# A nanobody against a lysosomal thiol reductase from Tigriopus californicus

## The starting design and how it sits

The target was gamma-interferon-inducible lysosomal thiol reductase from the copepod *Tigriopus californicus*; the sequence used may be one domain of it. The binder was a nanobody of 115 residues. Structures and changes in binding alike were computed, and no measurement has confirmed them.

Target sequence: MRVLAWSIFFALNVVSVVHGQSNPVLVELYYESLCPYCQEFFLNQLNGTQNILQDSGIMEVRIYPYGNAQQEQLPDGSWNFTCQHGHRECLGNIAEACILDEAQYDPALFMNVIACMEASNDPADATEACVKQWSKLDYDQINTCREGPKGIKLHHEMGLKTESLDPEHNFVPWIVVDGKHSNDIQNQAQDNLLKFVCESFGGEKPSECQEVKSVWDRMLALYQRIKIDIL

Starting nanobody: EVQLVESGGGLVQAGESLRLSCAASGSITTIDITGWYRQPPGKQREGVAAILANGITDYAESVKGRFAISKANAKNTVYLQMNSLRPEDTAVYYCKVLYQERTYWGQGTQVTVSS

Computed backbone of the complex, before any changes:
Amino acid sequence: MRVLAWSIFFALNVVSVVHGQSNPVLVELYYESLCPYCQEFFLNQLNGTQNILQDSGIMEVRIYPYGNAQQEQLPDGSWNFTCQHGHRECLGNIAEACILDEAQYDPALFMNVIACMEASNDPADATEACVKQWSKLDYDQINTCREGPKGIKLHHEMGLKTESLDPEHNFVPWIVVDGKHSNDIQNQAQDNLLKFVCESFGGEKPSECQEVKSVWDRMLALYQRIKIDIL
Amino acid sequence: EVQLVESGGGLVQAGESLRLSCAASGSITTIDITGWYRQPPGKQREGVAAILANGITDYAESVKGRFAISKANAKNTVYLQMNSLRPEDTAVYYCKVLYQERTYWGQGTQVTVSS
């Protein structure tokens, strides 16, 4: 008695169908820690927009603390910085760069911390309290970074990125969206970042997006229409 | 380079009036749009009123019939007349301009309306 059962083993290929997704809107902020307009943008636009949109996946954020600083290489190969609002701004920039590094540049990990620091009149001094209140990041590693050569190196690298801007920045906060800067991008993003990102996203808008037409938006649209009719 | 100076803020009682001014300085030509914003304590900045260079105006619903925006072209100055003030009008008031394709903000003036 021989029963030959040919078991044809069909390997089921599970094909995960990845539905086409539009790329997230990339928002890059070039700033400095003691600029009042940078602090305002963090508190009134960036932190709130990130928290609203973080689970939607439509916005990617990168921030670069350096701004209008200048740098000079020292004889030992280290760097000296001159910051627009004084030495405390350099310390704030460095502390924020160290937080970005510890957070692995993930806005979900750093944004509430940086916004907390930017709400202070001395971001460098606020570092410990903000890190401990708004994150599970390792403050001891952040503090070692900001007090040592790693913090200097990170700030230098932020400077290289900022100094490589084309067009060259001439004020802060300097906002670049999807690799482009213009007065229109700067004005719209700084005025209402949530709205700008929601309108710029090429895919289906998540429910977190609300259309808000401010008085300024209505008047800007009318101004642009009148300008076209005159030309 | 445009510099904006707001003035006319202060402390008033509910039902009273204030007039805010936004003066633009420097060697400037026509300002294309002037707007007023306000930021209530602990809240997001919100638009209040705006005026075009040609005199067209618009308002937020919350201030229609109470606030009036106007301009004096010879002085490069825009006014916000605020009548029938309410405690919820308490805010820092900012002017914003569009000039030569760029926007500029004033430093703000405090308005406090006591009940």

Residues are numbered sequentially along each chain, not by an antibody scheme.

In the starting model, the nanobody lay against a target helix with a greasy, aromatic face. Ile33 in CDR1 packed on target Trp216, Met219, Leu220 and Tyr223, while CDR3 added Lys96 on Trp216 and Leu98 on Trp216 and Tyr223. In CDR2, Ala50, Leu52 and Ile56 covered Met219 and Leu222. Charged pairs flanked this patch: binder Asp58 with target Arg218, and binder Glu101 with target Lys227. Each trial below was compared with the best design so far, called the template.

## Trial 1: Ile56 to Thr, Thr57 to Asn, Tyr59 to Leu

These three mutations fell in and beside the tip of CDR2. Predicted binding was improved, and the triple mutant became the template. Ile56 had packed on target Leu222, whereas Thr56 only grazed Met219. Residue 57 stayed at the margin of Met219 either way. Tyr59 had made a backbone hydrogen bond to Arg218; Leu59 merely brushed Val215 and Arg218. These local changes do not explain the gain. The whole pose shifted, which may matter more, and no single mutation can be credited.

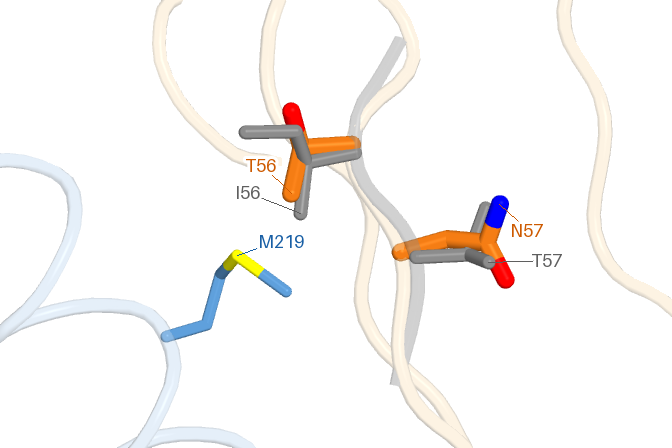
Close-up of Ile56 to Thr and Thr57 to Asn near target Met219, with the old binder laid onto the new pose; old side chains are gray, new ones orange and target residues blue. Here and below, any dashes link polar atoms that lie close in one sampled model; some don't hold up in repeat predictions, and the text doesn't count them.

## Trial 2: Leu98 to Met

Residue 98 sits in CDR3, over the aromatic part of the helix. With this mutation predicted binding was greatly improved, and Met98 was carried forward. Leu98 had packed on target Trp216 and Tyr223; Met98 kept both and added Leu220. The longer, still nonpolar side chain probably covers more of this greasy surface.

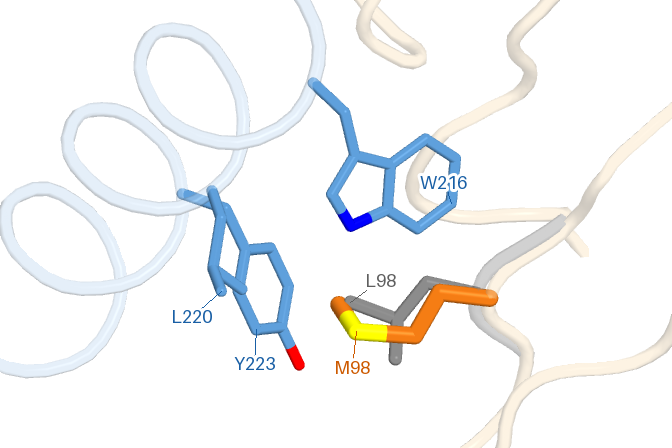
Close-up of Leu98 to Met with target Trp216, Leu220 and Tyr223, the old binder laid onto the new pose.

## Trial 3: Gly55 to Asn

Gly55 lies at the turn of CDR2, lightly touching target Leu43 and Ala119. Its replacement greatly reduced predicted binding, so the template stayed as it was. Asn55 held no steady contact. Nearby, binder Asn54 lost its hydrogen bond to the backbone of Asn112 and its packing on Cys116, and Ala50 came away from Val215. A new hydrogen bond from Asp32 to Tyr223 and packing of Asp58 on Met219 did not make up for this. A side chain at 55 probably takes up room that the loop needs.

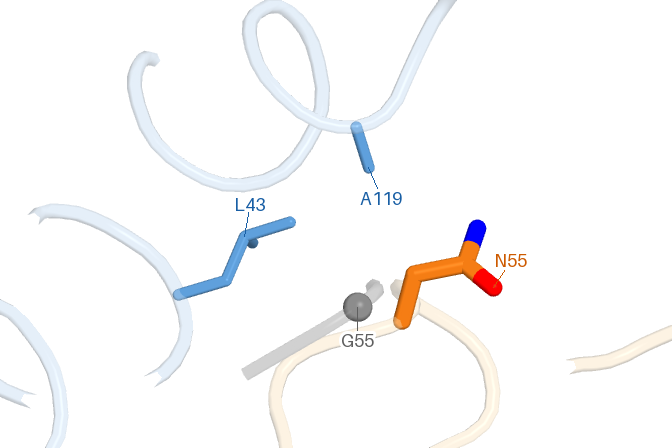
Close-up of Gly55 to Asn with target Leu43 and Ala119.

## Trial 4: Asn54 to Asp, Asn57 to Thr, Met98 to Leu

Two CDR2 mutations were joined here by a return to Leu in CDR3. Predicted binding was greatly reduced, and the template was retained. In it, the Asn54 side chain hydrogen-bonded to the backbone of Asn112 and packed on Cys116 and Trp134. Asn57 paired with Leu43 backbone to backbone, and also hydrogen-bonded to and packed on Asn44. The variant's pose was too uncertain to show what became of these contacts. Undoing Met98 may account for part of the loss, given trial 2; the rest cannot be divided.

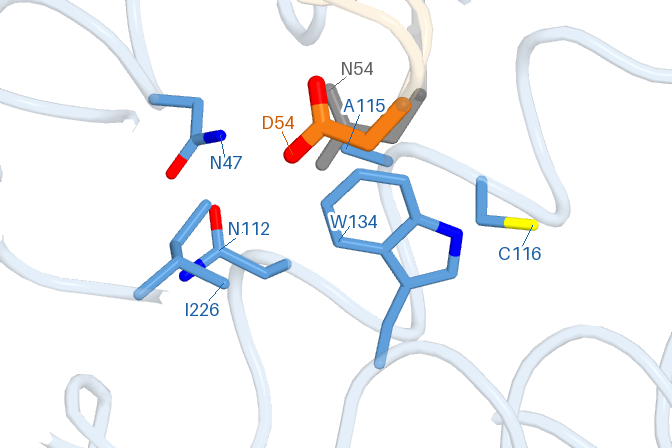
Close-up of Asn54 to Asp, the variant laid onto the earlier design's pose, with target Asn47, Asn112, Ala115, Cys116, Trp134 and Ile226.

## Trial 5: Asn54 to Gly, Gly55 to Ser, Leu59 to Asn

All three mutations were in or next to CDR2. The model predicted greatly reduced binding, and the template again stood. Gly54 has no side chain to replace the one that bonded to Asn112 and packed on Cys116 and Trp134, a likely contributor to the loss. Gly55 and Leu59 had made only light contacts. Since the pose could not be trusted, the three effects remain tangled.

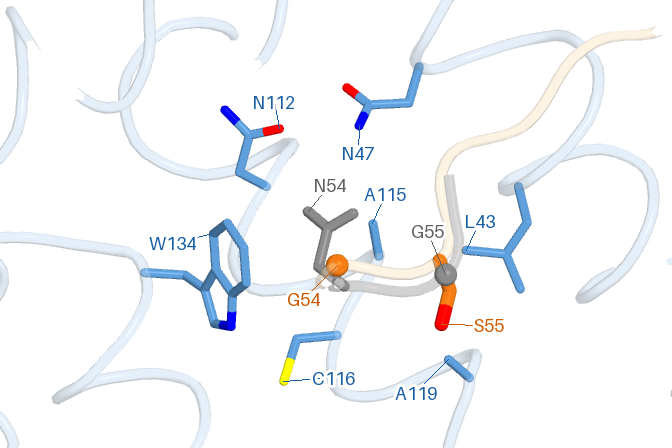
Close-up of Asn54 to Gly and Gly55 to Ser, the variant laid onto the earlier design's pose, with target Leu43, Asn47, Asn112, Ala115, Cys116, Ala119 and Trp134.

## Trial 6: Ile51 to Phe

Residue 51 is in CDR2, at the edge of the interface. Predicted binding was improved by the mutation, and Phe51 joined the template. Yet both Ile51 and Phe51 came only marginally close to target Met219. The contacts therefore leave the gain unexplained.

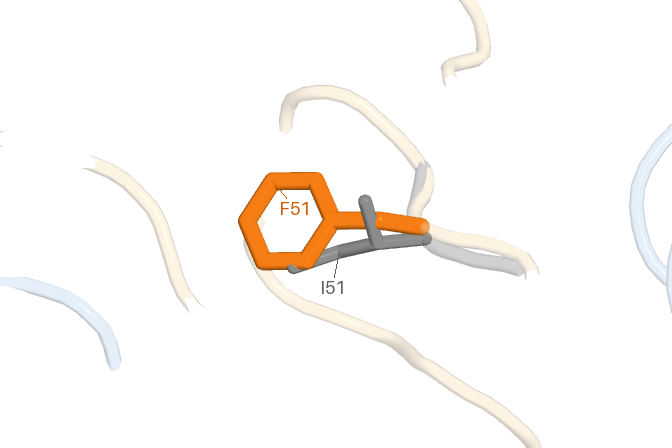
Close-up of Ile51 to Phe, where no target residue is close enough to be drawn.

## Trial 7: Asp32 to Glu, Asn57 to Thr, Asp58 to Glu

Two acids, one in CDR1 and one in CDR2, were lengthened alongside a mutation at 57. Predicted binding was greatly reduced, leaving the template in place. Glu32 still packed on Tyr223, and Glu58 kept both its salt bridge with Arg218 and its packing on Val215, while adding Met219. Thr57 kept its hydrogen bonds to Leu43 and Asn44 and gained one to the backbone of Leu43, but no longer packed on Asn44. Neighbouring Thr56 lost Leu222. With so much preserved, the contacts do not account for the size of the drop.

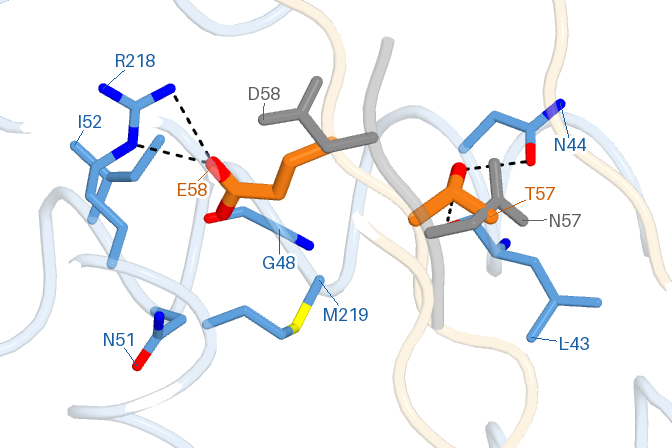
Close-up of Asp58 to Glu and Asn57 to Thr with target Leu43, Asn44, Gly48, Asn51, Ile52, Arg218 and Met219.

## Trial 8: Thr56 to Glu

In the template, Thr56 hydrogen-bonded to target Asn47 and packed on Asn47, Met219 and Leu222. The mutation brought a large reduction in predicted binding and was not kept. No reliable pose emerged for Glu56. A likely reason is its negative charge, poorly suited to a site beside nonpolar Met219 and Leu222.

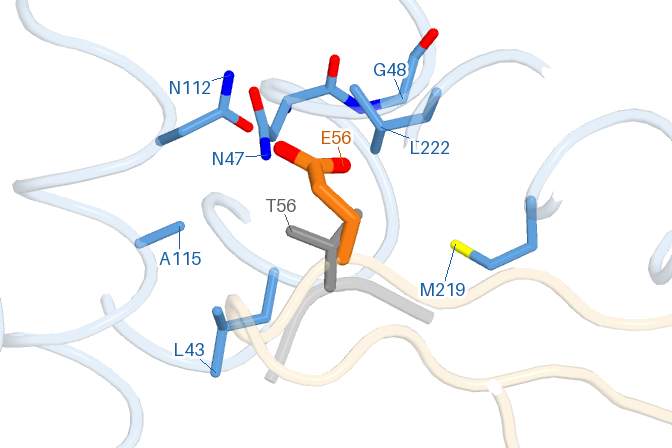
Close-up of Thr56 to Glu, the variant laid onto the earlier design's pose, with target Leu43, Asn47, Gly48, Asn112, Ala115, Met219 and Leu222.

## Trial 9: Asn57 to Thr

This CDR2 mutation, seen twice in combinations, was now tested alone. Predicted binding was greatly reduced, and Asn57 remained. Thr57 kept the backbone pairing with Leu43 and the hydrogen bond to Asn44, and added a bond to the backbone of Leu43. It gave up packing on Asn44, perhaps because it is smaller. Thr56 also lost Met219 and Leu222, while a backbone hydrogen bond from binder Glu61 to target Glu211 appeared.

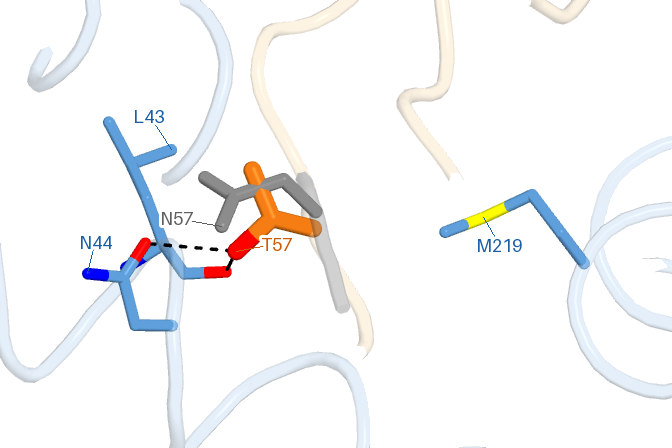
Close-up of Asn57 to Thr with target Leu43, Asn44 and Met219.

## Trial 10: Asn57 to Gln

Gln carries the same amide as Asn on a longer side chain. Predicted binding was reduced, though less severely than with Thr, and the template did not change. Gln57 kept the backbone pairing with Leu43 and the packing on Asn44, but lost the hydrogen bond to Asn44. Thr56 again came off Leu222. The extra length probably suits this spot poorly.

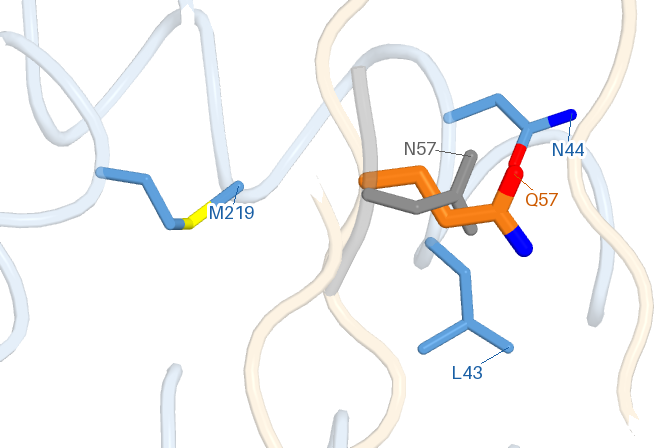
Close-up of Asn57 to Gln with target Leu43, Asn44 and Met219.

## Trial 11: Gln100 to Glu

Residue 100 is in CDR3, next to Glu101. Predicted binding was improved, and Glu100 entered the template. Neither Gln100 nor Glu100 made a steady contact with the target, so the interface offers no direct explanation for the benefit.

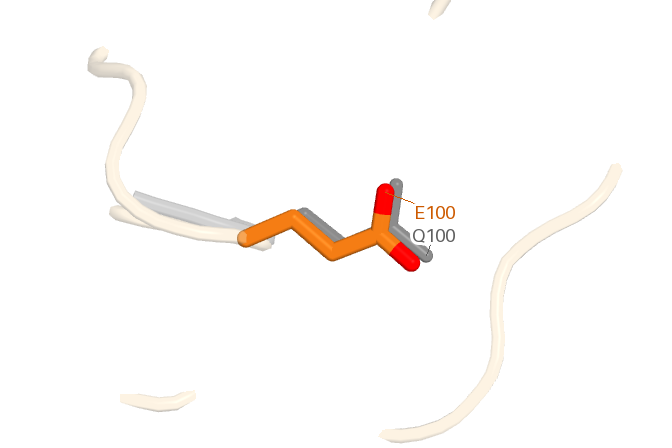
Close-up of Gln100 to Glu, where no target residue is close enough to be drawn.

## Trial 12: Gly35 to Leu

Gly35, at the end of CDR1, lightly touched target Trp216. Predicted binding was greatly reduced by the mutation, and Gly35 was kept. Leu35 did pack on Trp216, but Thr56 lost its packing on Met219. Added bulk here probably crowds the interface, outweighing the extra nonpolar contact.

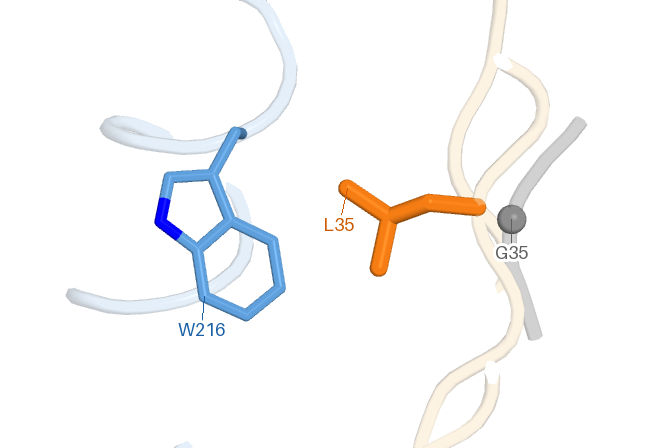
Close-up of Gly35 to Leu with target Trp216.

## Trial 13: Gly35 to Arg

The same position now received a long, positively charged side chain. Again predicted binding was greatly reduced, and the template held. The pose was too doubtful to assign contacts to Arg35. Its size, like that of Leu35, is the likely difficulty.

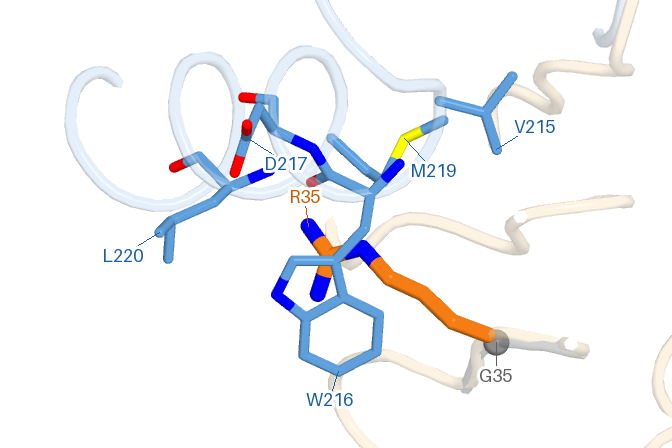
Close-up of Gly35 to Arg, the variant laid onto the earlier design's pose, with target Val215, Trp216, Asp217, Met219 and Leu220.

## Trial 14: Met98 to Glu

This mutation put an acid where Met98 packed on target Trp216, Leu220 and Tyr223. Predicted binding was greatly reduced, and Met98 stayed. No dependable pose was found for Glu98. A charged side chain is probably a poor substitute for a nonpolar one on this surface.

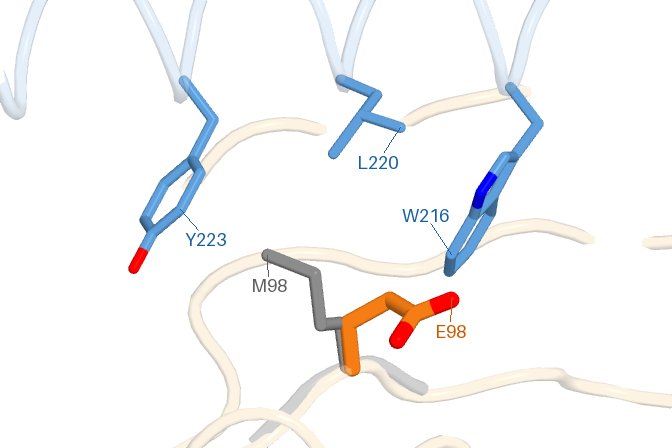
Close-up of Met98 to Glu, the variant laid onto the earlier design's pose, with target Trp216, Leu220 and Tyr223.

## Trial 15: Thr30 to Arg, Asn54 to Asp, Gly55 to Asp

One CDR1 mutation was combined with two acids at the CDR2 turn. Predicted binding was greatly reduced, so none was adopted. Thr30 had made no steady contact. Asn54 had bonded through its side chain to the backbone of Asn112, paired backbone to backbone with Cys116, and packed on Cys116 and Trp134. With the pose unclear, the fate of these contacts is unknown. Trial 3 suggests that filling position 55 is costly in itself, but the shares cannot be separated.

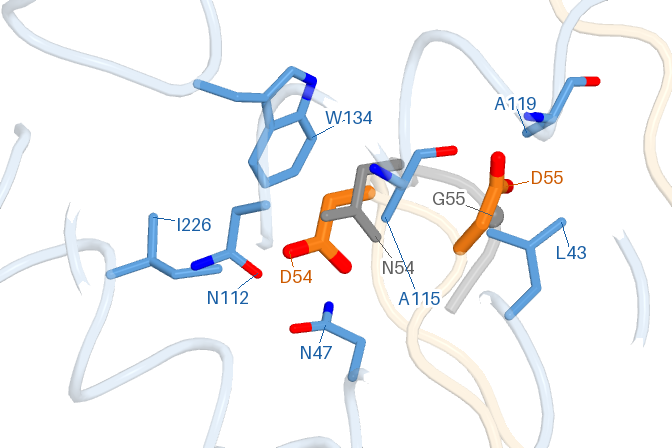
Close-up of Asn54 to Asp and Gly55 to Asp, the variant laid onto the earlier design's pose, with target Leu43, Asn47, Asn112, Ala115, Ala119, Trp134 and Ile226.

## Trial 16: Leu59 to Arg

Leu59, just past the CDR2 tip, lightly touched target Asn44 and Val215. Predicted binding was essentially unchanged, and the template kept Leu59. Arg59 gained a hydrogen bond to Asn44, and binder Lys64 gained one to the backbone of Asp191. Against that, Leu52 lost Met219, Asn57 lost its packing on Asn44, and Glu101 lost a hydrogen bond to Tyr223. Gains and losses may roughly cancel.

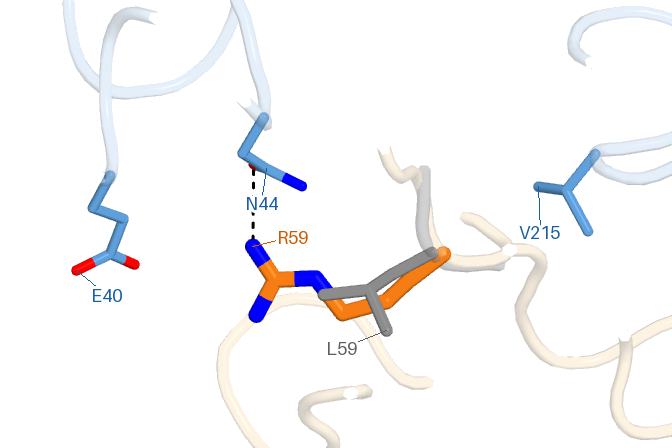
Close-up of Leu59 to Arg with target Glu40, Asn44 and Val215.

## Trial 17: Asn57 to Lys

Here a long, positively charged side chain replaced Asn57. Predicted binding was reduced, and the mutation was set aside. Lys57 kept the backbone pairing with Leu43 and the packing on Asn44, but not the hydrogen bond to Asn44. Thr56 lost Leu222, despite a new backbone bond from Glu61 to Glu211. As with Gln57, the longer side chain seems a poor fit.

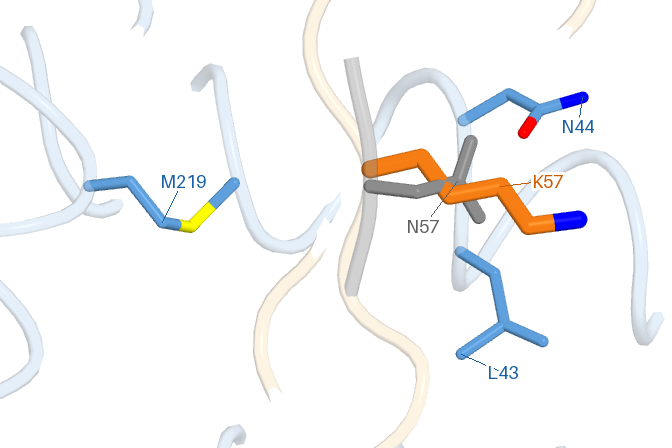
Close-up of Asn57 to Lys with target Leu43, Asn44 and Met219.

## The best design

The best design was the template left by trial 11. It differs from the start by Ile51 to Phe, Ile56 to Thr, Thr57 to Asn, Tyr59 to Leu, Leu98 to Met and Gln100 to Glu, and its predicted binding was greatly improved over the starting design.

Best nanobody: EVQLVESGGGLVQAGESLRLSCAASGSITTIDITGWYRQPPGKQREGVAAFLANGTNDLAESVKGRFAISKANAKNTVYLQMNSLRPEDTAVYYCKVMYEERTYWGQGTQVTVSS

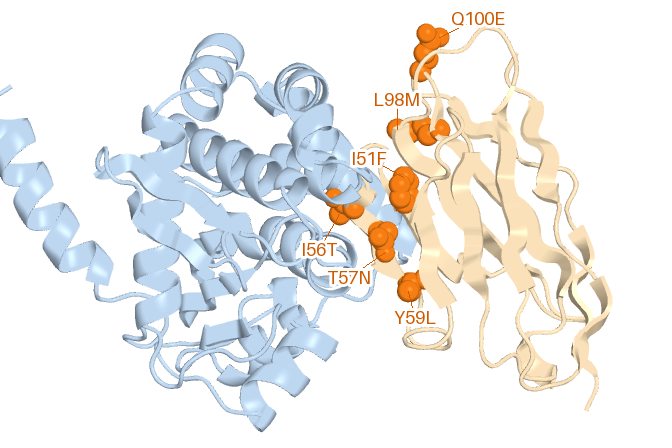
The whole final complex, with the target pale blue, the binder pale orange and the side chains that differ from the start as orange spheres.

## What this target wants from a binder

The predictions favor a nonpolar centre with a close-fitting polar rim. At the centre, position 98 favors a long, nonpolar side chain over target Trp216, Leu220 and Tyr223: Met was predicted better than Leu, and Glu much worse. Ile33 and Leu52 extend this packing, though neither was varied.

At the CDR2 tip, position 57 favors Asn, the only residue tried there that both hydrogen-bonded to and packed on target Asn44. Thr, Gln and Lys each lost one of these contacts, and all were predicted worse. Position 56 suits small, polar Thr beside Asn47, Met219 and Leu222, and Glu should be avoided. The advantage of Thr over Ile is less certain, because that change came with others. Asn54 appears valuable for its contacts with Asn112, Cys116 and Trp134, but it was replaced only in combinations.

Glycine is favored at 35 and 55. Both larger residues tried at 35 were predicted much worse, as was Asn at 55; Ser and Asp at 55 were tested only alongside other mutations. Position 59 tolerates Leu or Arg about equally. Asp58 and Glu101 offer acids to target Arg218 and Lys227, and are sensible to keep, although Asp58 was changed only in company and Glu101 never. Phe51 and Glu100 were also favored, for reasons the contacts do not reveal.